Mutations in an antibody Fv designed against a Pseudofrankia transposase IS200-like domain-containing protein

Target sequence: MAGGVWVLIGRADRLLAGSGRPETSVEDYRRVWAAFGRFCDRVGVVEPVPDHIAMFLIDDGADVRALTAWQRFKRRAVTCLFAIDETGVFPGPVRTKKQSGVPAQFAGEFGLRSA

Starting Fv: VH: DVQLQESGPSLVKPSQTLSLTCSVTGDSVADGIWSWIRKFPGNRLEYMGFVNKNGHTHYNPSLKSRISITRDTSKNQYYLDLNSVTTEDTATYYCANFYLEYWGQGTLVTVSA VL: DIVLTQSPATLSVTPGNSVSLSCRASQSVNNILHWYQQKSHESPRLLIKYANQLQSGIPSRFSGSGSGTDFTLSINSVETEDFGMYFCQQQSPFLSTFGGGTKLEIK

Structure prediction before any mutation:
Amino acid sequence: MAGGVWVLIGRADRLLAGSGRPETSVEDYRRVWAAFGRFCDRVGVVEPVPDHIAMFLIDDGADVRALTAWQRFKRRAVTCLFAIDETGVFPGPVRTKKQSGVPAQFAGEFGLRSA
Amino acid sequence: DVQLQESGPSLVKPSQTLSLTCSVTGDSVADGIWSWIRKFPGNRLEYMGFVNKNGHTHYNPSLKSRISITRDTSKNQYYLDLNSVTTEDTATYYCANFYLEYWGQGTLVTVSA
Amino acid sequence: DIVLTQSPATLSVTPGNSVSLSCRASQSVNNILHWYQQKSHESPRLLIKYANQLQSGIPSRFSGSGSGTDFTLSINSVETEDFGMYFCQQQSPFLSTFGGGTKLEIK
Repeated sequence: MAGGVWVLIGRADRLLAGSGRPETSVEDYRRVWAAFGRFCDRVGVVEPVPDHIAMFLIDDGADVRALTAWQRFKRRAVTCLFAIDETGVFPGPVRTKKQSGVPAQFAGEFGLRSA
Repeated sequence: DVQLQESGPSLVKPSQTLSLTCSVTGDSVADGIWSWIRKFPGNRLEYMGFVNKNGHTHYNPSLKSRISITRDTSKNQYYLDLNSVTTEDTATYYCANFYLEYWGQGTLVTVSA
Repeated sequence: DIVLTQSPATLSVTPGNSVSLSCRASQSVNNILHWYQQKSHESPRLLIKYANQLQSGIPSRFSGSGSGTDFTLSINSVETEDFGMYFCQQQSPFLSTFGGGTKLEIK
């Protein structure tokens, strides 16, 4: 992830602004991305990788075996950052039985199998 | 600035519970994630588990049902209990933060009749 | 469990020479691999985070490289205080594992 997490968040924010999502959804993504960026700064992560998603949730107090609805959203939102970094586009909504535009390495977060 | 110190018995008999305390200064136990690690004779390190800031725990499956990690935020301490010990539990025990940046000095616990 | 295999088990070196220590993971750990030094009767000391990020207070003769499954700790111009054990550690969200260690000793 070149340029660090805040550069990626900036790119993701611009794509989110053009995504057509409701304002409440947009604000939720922005809050979570800012929290993830601050997490990375605090623990010294310069170039985050997808494994940092679980670390972020654990650091925030989650039991990753029993996430709340809000914690599941946090997982999805940060996964979107990595998907945008890989593909250059904001991924479509997650579906239970169809593939999304999310790369395979992120599929588990969007309800798709990673293996 | 963050310091961790293990305390507890250095000798425990087989079948008993090994109980250790980690005292933390320079940080709040309530606001962190805290781990126990042990080093066996022969230099093998084993991660034992953690407790997070909401009290949720995750344990190494090899220790399942024998291990408990708890905390007392009013004393700024967290604890290890390991039940039903055998001589194979003889090791140096370390407390550390979740990111393994800050370690205690370690305490050798010998399990012997 | 992710198994970390360190080689060699023992590395004998004359001070002033350079060495490389290997850590190989049984599956990809991305860049979440850390290096520790442990001298006799001391706790582990963090040297390198995230494969290549040298920690504050660690001499610049230490460096790390690699990603995925193959990682290297390099010590340029070994000094007498560098002798001891070196461990790699991967940090999975649920279960960290450690390599078996490399003992760096004087030749």

The target was a transposase IS200-like domain-containing protein from an unclassified Pseudofrankia. All structures and binding effects described here were computed, not measured, and may be mistaken. Binder residues are marked HC or LC for the heavy or light chain, and unmarked residues belong to the target. Numbering runs sequentially along each chain.

The site combined helical residues, including V43, H52, M55, I58 and D59, with loops around V45 and G61. In the starting model, HC I33, HC F50 and HC F98 gathered around I58, while HC Y99 lay against V43 and M55 and hydrogen-bonded to D59. CDR-H2 followed the loop from G61 to R65, and the light chain covered V45, V49, D51 and H52. Each variant was made from, and compared with, the best design so far, called the reference.

1. The HC H56F variant's engagement with the target likely intensified. This CDR-H2 position rested against D63 both as histidine and as phenylalanine, and HC N52 gained a hydrogen bond to the I58 backbone. The less polar ring may have seated CDR-H2 better along the target loop. The variant became the reference.

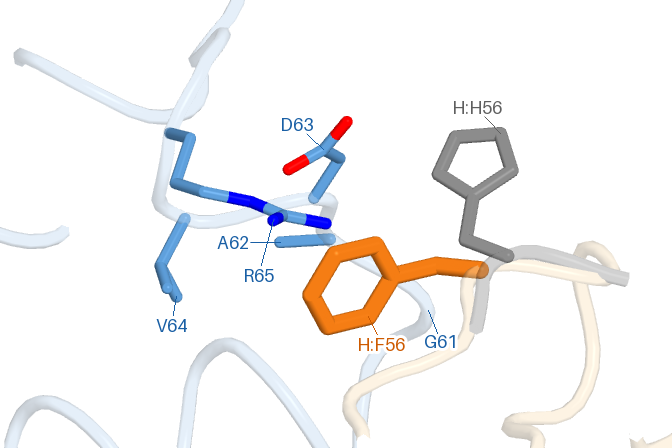
HC H56F beside target residues G61 to R65, with the old side chain in gray, the new one in orange and the target residues in blue. Only one of the repeated predictions is pictured each time, with dashes for its possible hydrogen bonds; the text counts only contacts that most of the models share.

2. HC N52Q likely made a poorer binder than the reference. The asparagine in CDR-H2 had hydrogen-bonded to the backbone of I58, G61 and A62. Glutamine lost the G61 bond and shifted its packing from G61 to I58, while HC K53 and HC N54 stopped packing against D60 and G61, respectively. The extra methylene probably disturbed a close fit between the loops, and asparagine stayed.

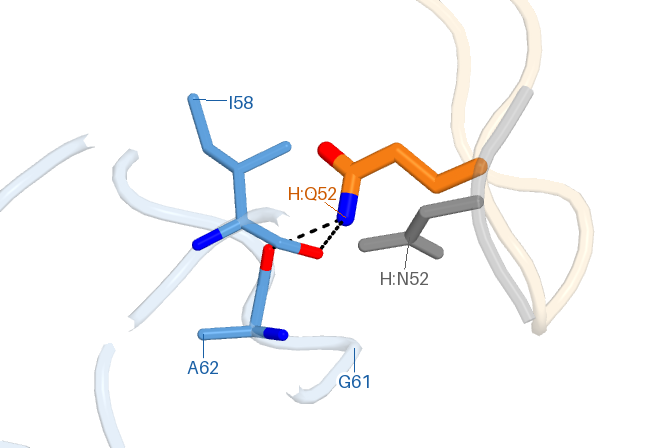
HC N52Q with target residues I58, G61 and A62.

3. For HC F56Y, the predicted outcome was essentially no change in affinity. Tyrosine kept the contact with D63 and also reached A62. Either six-membered ring seemed to serve, with no evident benefit from the hydroxyl, so phenylalanine was kept.

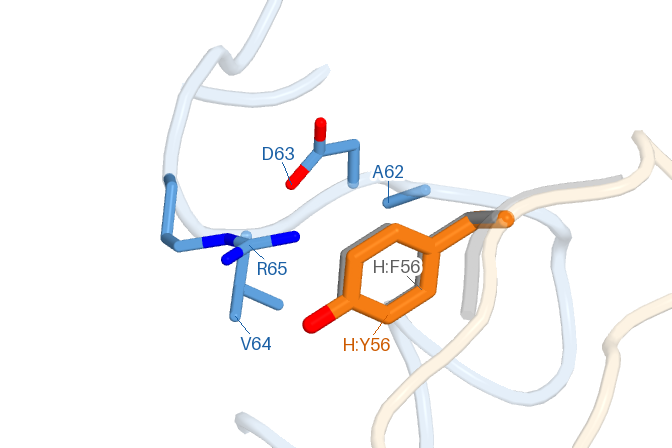
HC F56Y with target residues A62 to R65.

4. In terms of predicted binding, LC Q91M was neither a gain nor a loss. Methionine lay against M55 as the CDR-L3 glutamine had, and LC N30 picked up a hydrogen bond to D51. A flexible side chain of about this length appeared sufficient, polar or not. The reference was unchanged.

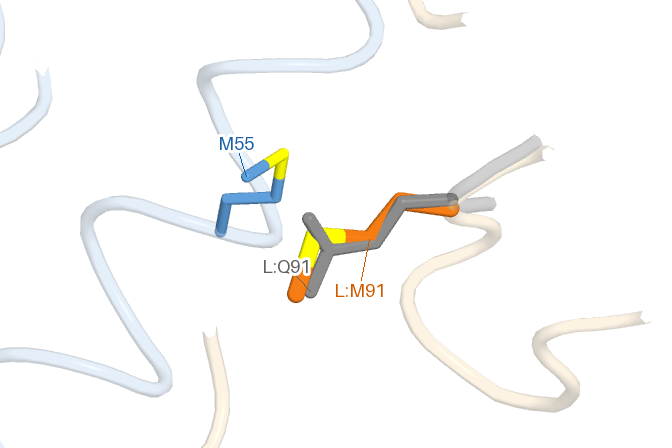
LC Q91M with target residue M55.

5. With HC Y99V and LC P93L together, modelled binding was severely impaired. The CDR-H3 tyrosine had joined packing against V43 and M55 to a hydrogen bond with D59, and the CDR-L3 proline had sat on A54. Neither replacement held a stable contact. LC F94 gained A54, but LC Q91 left M55, and the backbone hydrogen bonds from LC N31 to E47 and LC K49 to V43 disappeared. Valine lacks tyrosine's reach and hydroxyl, and leucine lacks proline's backbone restraint, so either could have contributed. Both were discarded.

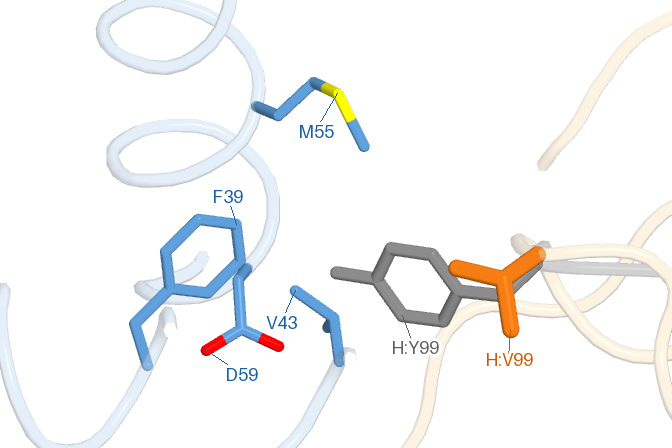
HC Y99V with target residues F39, V43, M55 and D59.

6. Introducing LC F94V left the predicted affinity about where it was. The CDR-L3 phenylalanine had leaned on V64, whereas valine only grazed I58 and V64. The HC N52 bond to the I58 backbone and the LC Q91 contact with M55 also went. The contacts did not explain why these losses cost so little. Phenylalanine remained in the reference.

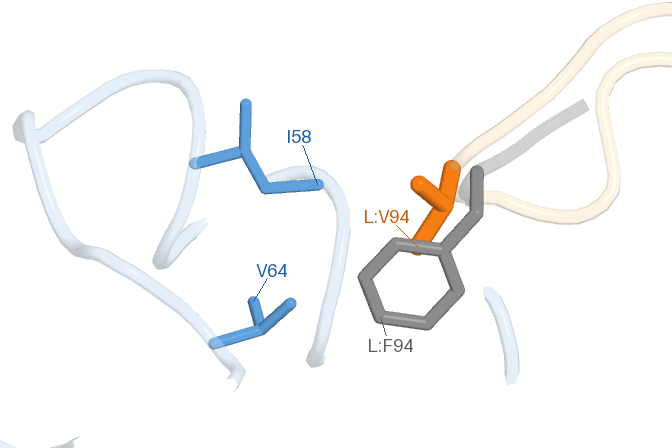
LC F94V with target residues I58 and V64.

7. The HC F98E variant's engagement with the target likely faded sharply. The CDR-H3 phenylalanine had covered I58, but the variant could not be placed reliably on the target, so its contacts were unknown. A carboxylate would plausibly be unwelcome beside hydrophobic I58 and acidic D59. The mutation was dropped.

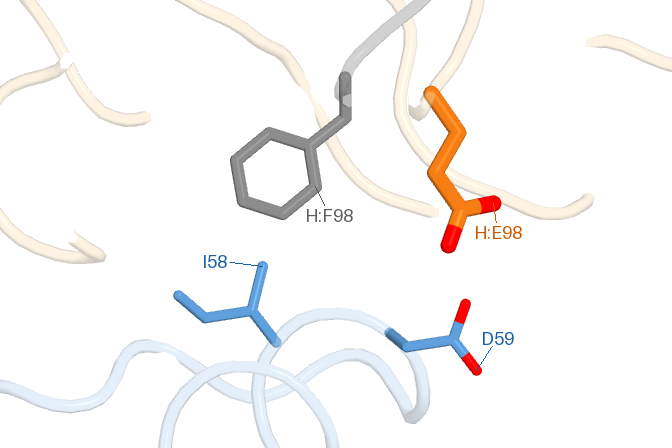
HC F98E with target residues I58 and D59.

8. LC Q91W likely gave a weaker binder than the reference. Glutamine had touched M55, while tryptophan found no lasting contact with the target. Since methionine had been tolerated, the problem was more likely the bulk and rigidity of the indole than the loss of the amide. Glutamine stayed.

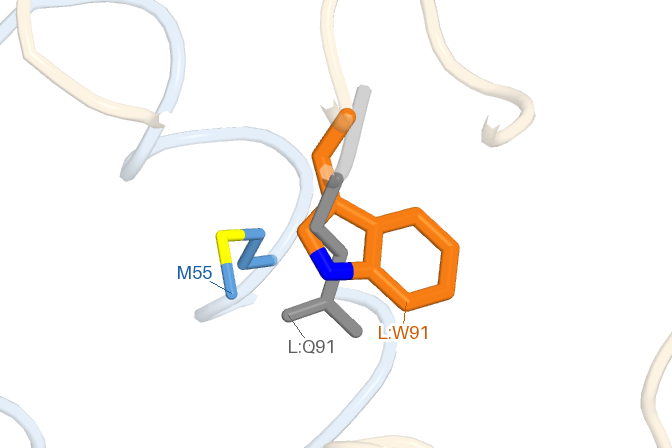
LC Q91W with target residue M55.

9. For HC I33P, the prediction was a gain of affinity. Isoleucine in CDR-H1 had contacted I58 and D59, and proline kept only D59. Across the interface, LC P93 replaced LC I32 against D51, and LC N31 lost its bond to the E47 backbone. These contacts did not obviously account for the gain, though a compact ring that restrains the backbone may have favored the bound loop shape. This variant, also carrying HC H56F, became the reference.

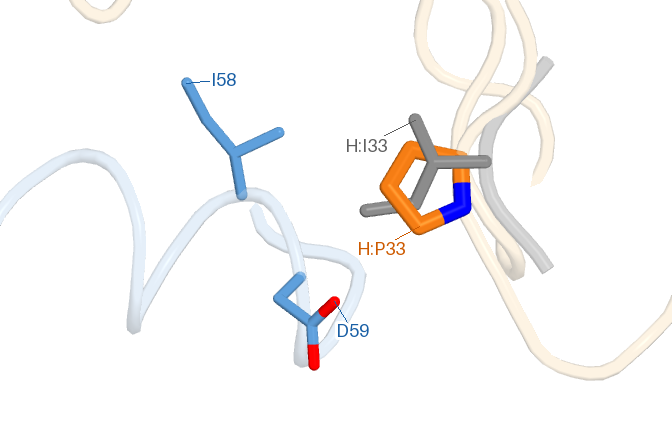
HC I33P with target residues I58 and D59.

10. In terms of computed binding, HC F98L with LC I32V was a step backward. Leucine only brushed I58, where phenylalanine had packed, and the shorter valine in CDR-L1 scarcely reached V49 and H52, the isoleucine's partners. New packing between HC Y99 and D59 evidently did not compensate. Both mutations thinned the interface, and this variant alone could not separate their effects. Neither was kept.

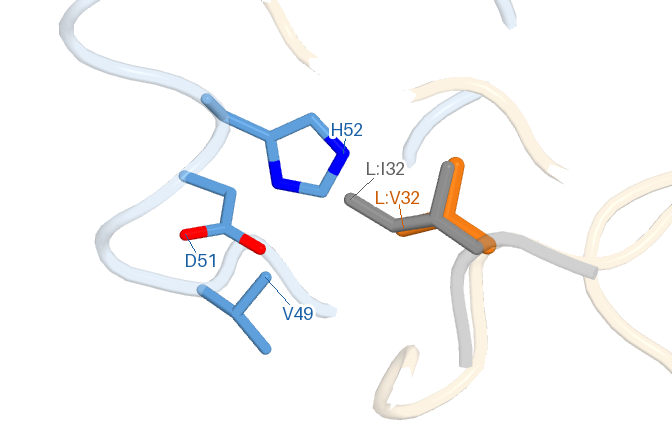
LC I32V with target residues V49, D51 and H52.

11. Under LC I32N, predicted binding was preserved. Asparagine exchanged the packing against V49 and H52 for a hydrogen bond to H52. Meanwhile HC Y99 gained contact with F39, and LC P93 lost contact with M55. The polar interaction may have roughly repaid the lost packing, and the reference kept isoleucine.

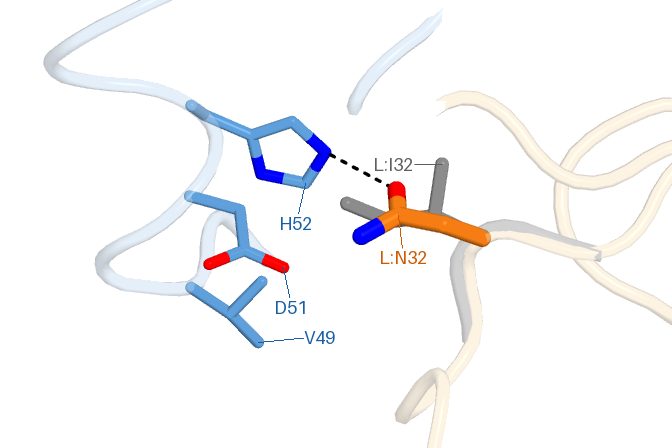
LC I32N with target residues V49, D51 and H52.

12. Introducing HC P33H greatly decreased the predicted affinity. Histidine still lay against D59 and added hydrogen bonds to its side chain and backbone, but HC K53 lost its salt bridge with D60. The larger ring may have disturbed the neighboring loop, or cost more to desolvate than its bonds returned. Added hydrogen bonds were a poor guide here, and proline stayed.

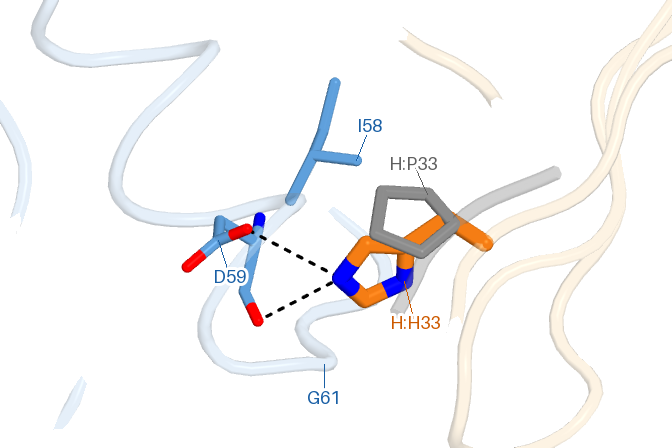
HC P33H with target residues I58, D59 and G61.

13. With LC I32V alone, engagement with the target likely remained steady. Valine again made only glancing contact with V49 and H52, so close packing there appeared dispensable. That pointed to HC F98L as the probable source of the loss in variant 10, although an effect of the combination remained possible. The reference did not change.

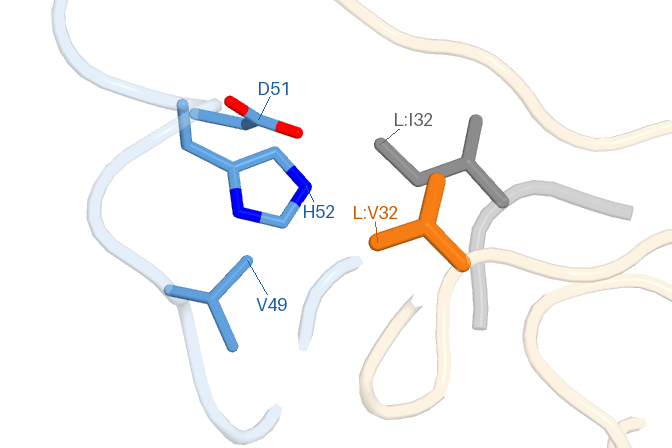
LC I32V beside target residues V49, D51 and H52.

14. HC N54F together with LC Y50D likely made a far poorer binder. The CDR-H2 asparagine had rested on G61 and bonded to its backbone, while the CDR-L2 tyrosine had covered G44 and V45 and bonded to the V43 backbone. The variant had no dependable bound arrangement from which to read new contacts. Crowding at G61 and the replacement of a ring by a charge near V45 were both plausible causes, and the pair was discarded.

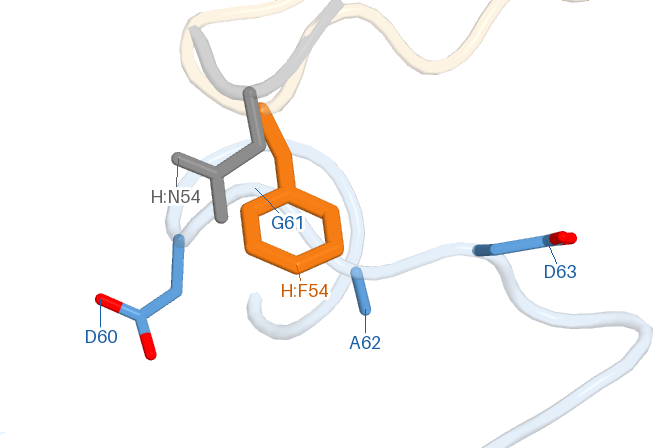
HC N54F with target residues D60, G61, A62 and D63, the variant superimposed on the earlier design's pose.

15. For HC P33V with LC I32N, the predicted outcome was little change in affinity. Valine contacted I58 where proline had contacted D59. The asparagine again bonded to H52, and LC P93 again lost M55. Since LC I32N had been neutral alone, valine seemed an acceptable substitute for proline, consistent with a preference for compact residues at HC 33. Neither mutation was carried forward.

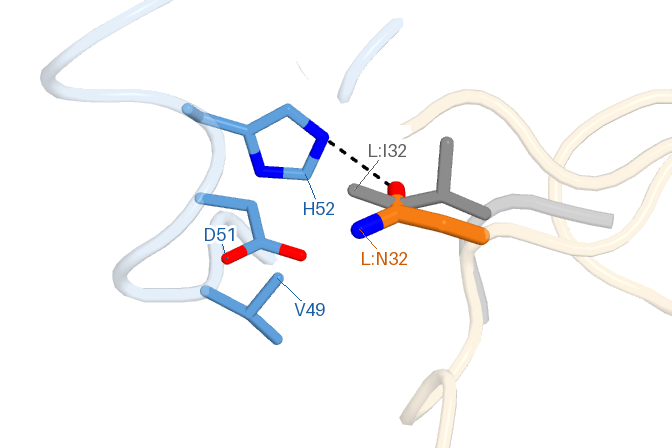
LC I32N beside target residues V49, D51 and H52.

16. In terms of expected binding, LC Y50H was neither an advance nor a setback. Histidine stayed against V45, gave up the G44 contact and the V43 backbone bond, and hydrogen-bonded to H52. LC N31 also regained its bond to the E47 backbone. A smaller polar ring apparently offered an even trade, and tyrosine was retained.

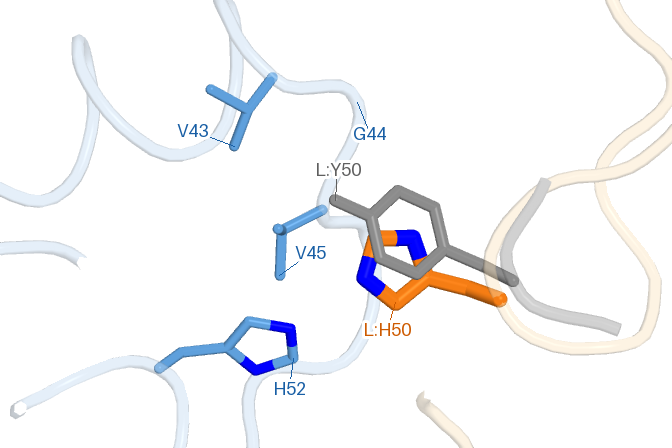
LC Y50H with target residues V43, G44, V45 and H52.

17. With HC N54G and HC F98Y together, modelled binding was improved. Glycine gave up the asparagine's backbone hydrogen bond and only skimmed G61, while tyrosine covered I58 as phenylalanine had. HC Y99 lost its packing against M55, and LC Y50 its bond to the V43 backbone, so the contacts did not explain the gain. Glycine may have relaxed the CDR-H2 turn, or tyrosine may have suited the polar surroundings of I58, but neither was tested alone. Both were carried forward.

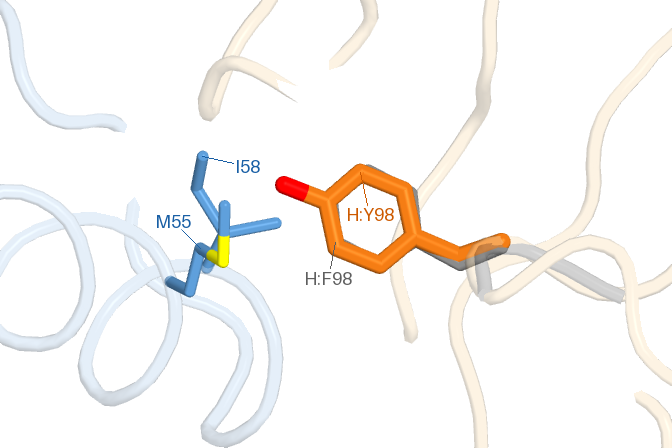
HC F98Y with target residues M55 and I58.

Variant 17 was the best design overall, with a confidently modelled interface and far better predicted binding than the start. It carried HC I33P, HC N54G, HC H56F and HC F98Y, with the light chain unchanged.

Final Fv: VH: DVQLQESGPSLVKPSQTLSLTCSVTGDSVADGPWSWIRKFPGNRLEYMGFVNKGGFTHYNPSLKSRISITRDTSKNQYYLDLNSVTTEDTATYYCANYYLEYWGQGTLVTVSA VL: DIVLTQSPATLSVTPGNSVSLSCRASQSVNNILHWYQQKSHESPRLLIKYANQLQSGIPSRFSGSGSGTDFTLSINSVETEDFGMYFCQQQSPFLSTFGGGTKLEIK

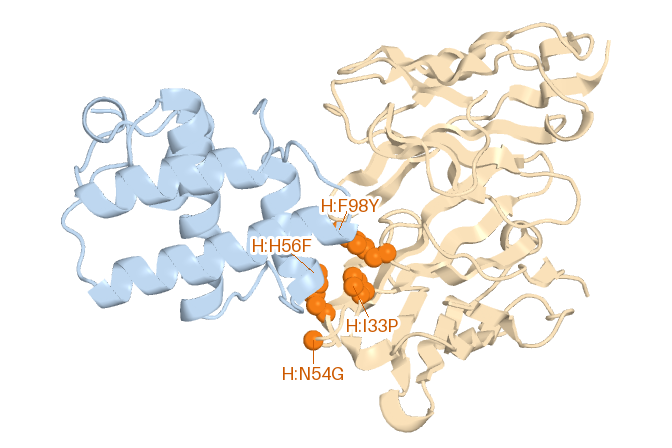
The whole final complex, with the target in pale blue, the binder in pale orange and the side chains that differ from the start as orange spheres.

Taken together, the predictions favored a heavy chain fitted closely around I58, D59 and the following loop. At HC 98 they favored an aromatic ring on I58, alongside HC F50. At HC 33 they favored a compact residue, proline or apparently valine, and at HC 52 an asparagine bonded to the target backbone. Phenylalanine or tyrosine suited HC 56 beside D63. The best model also kept HC Y99 between V43 and D59 and HC K53 paired with D60, while glycine at HC 54 was supported only in company with HC Y98.

The light chain was more permissive in these predictions, accepting isoleucine, valine or asparagine at LC 32, tyrosine or histidine at LC 50, glutamine or methionine at LC 91, and phenylalanine or valine at LC 94. The predictions argued against glutamate, and probably leucine, at HC 98, histidine at HC 33, a longer amide at HC 52 and tryptophan at LC 91. They also strongly disfavored HC Y99V with LC P93L, and HC N54F with LC Y50D, though only as pairs. Overall, they seemed to reward side chains of suitable size and shape more than added hydrogen bonds.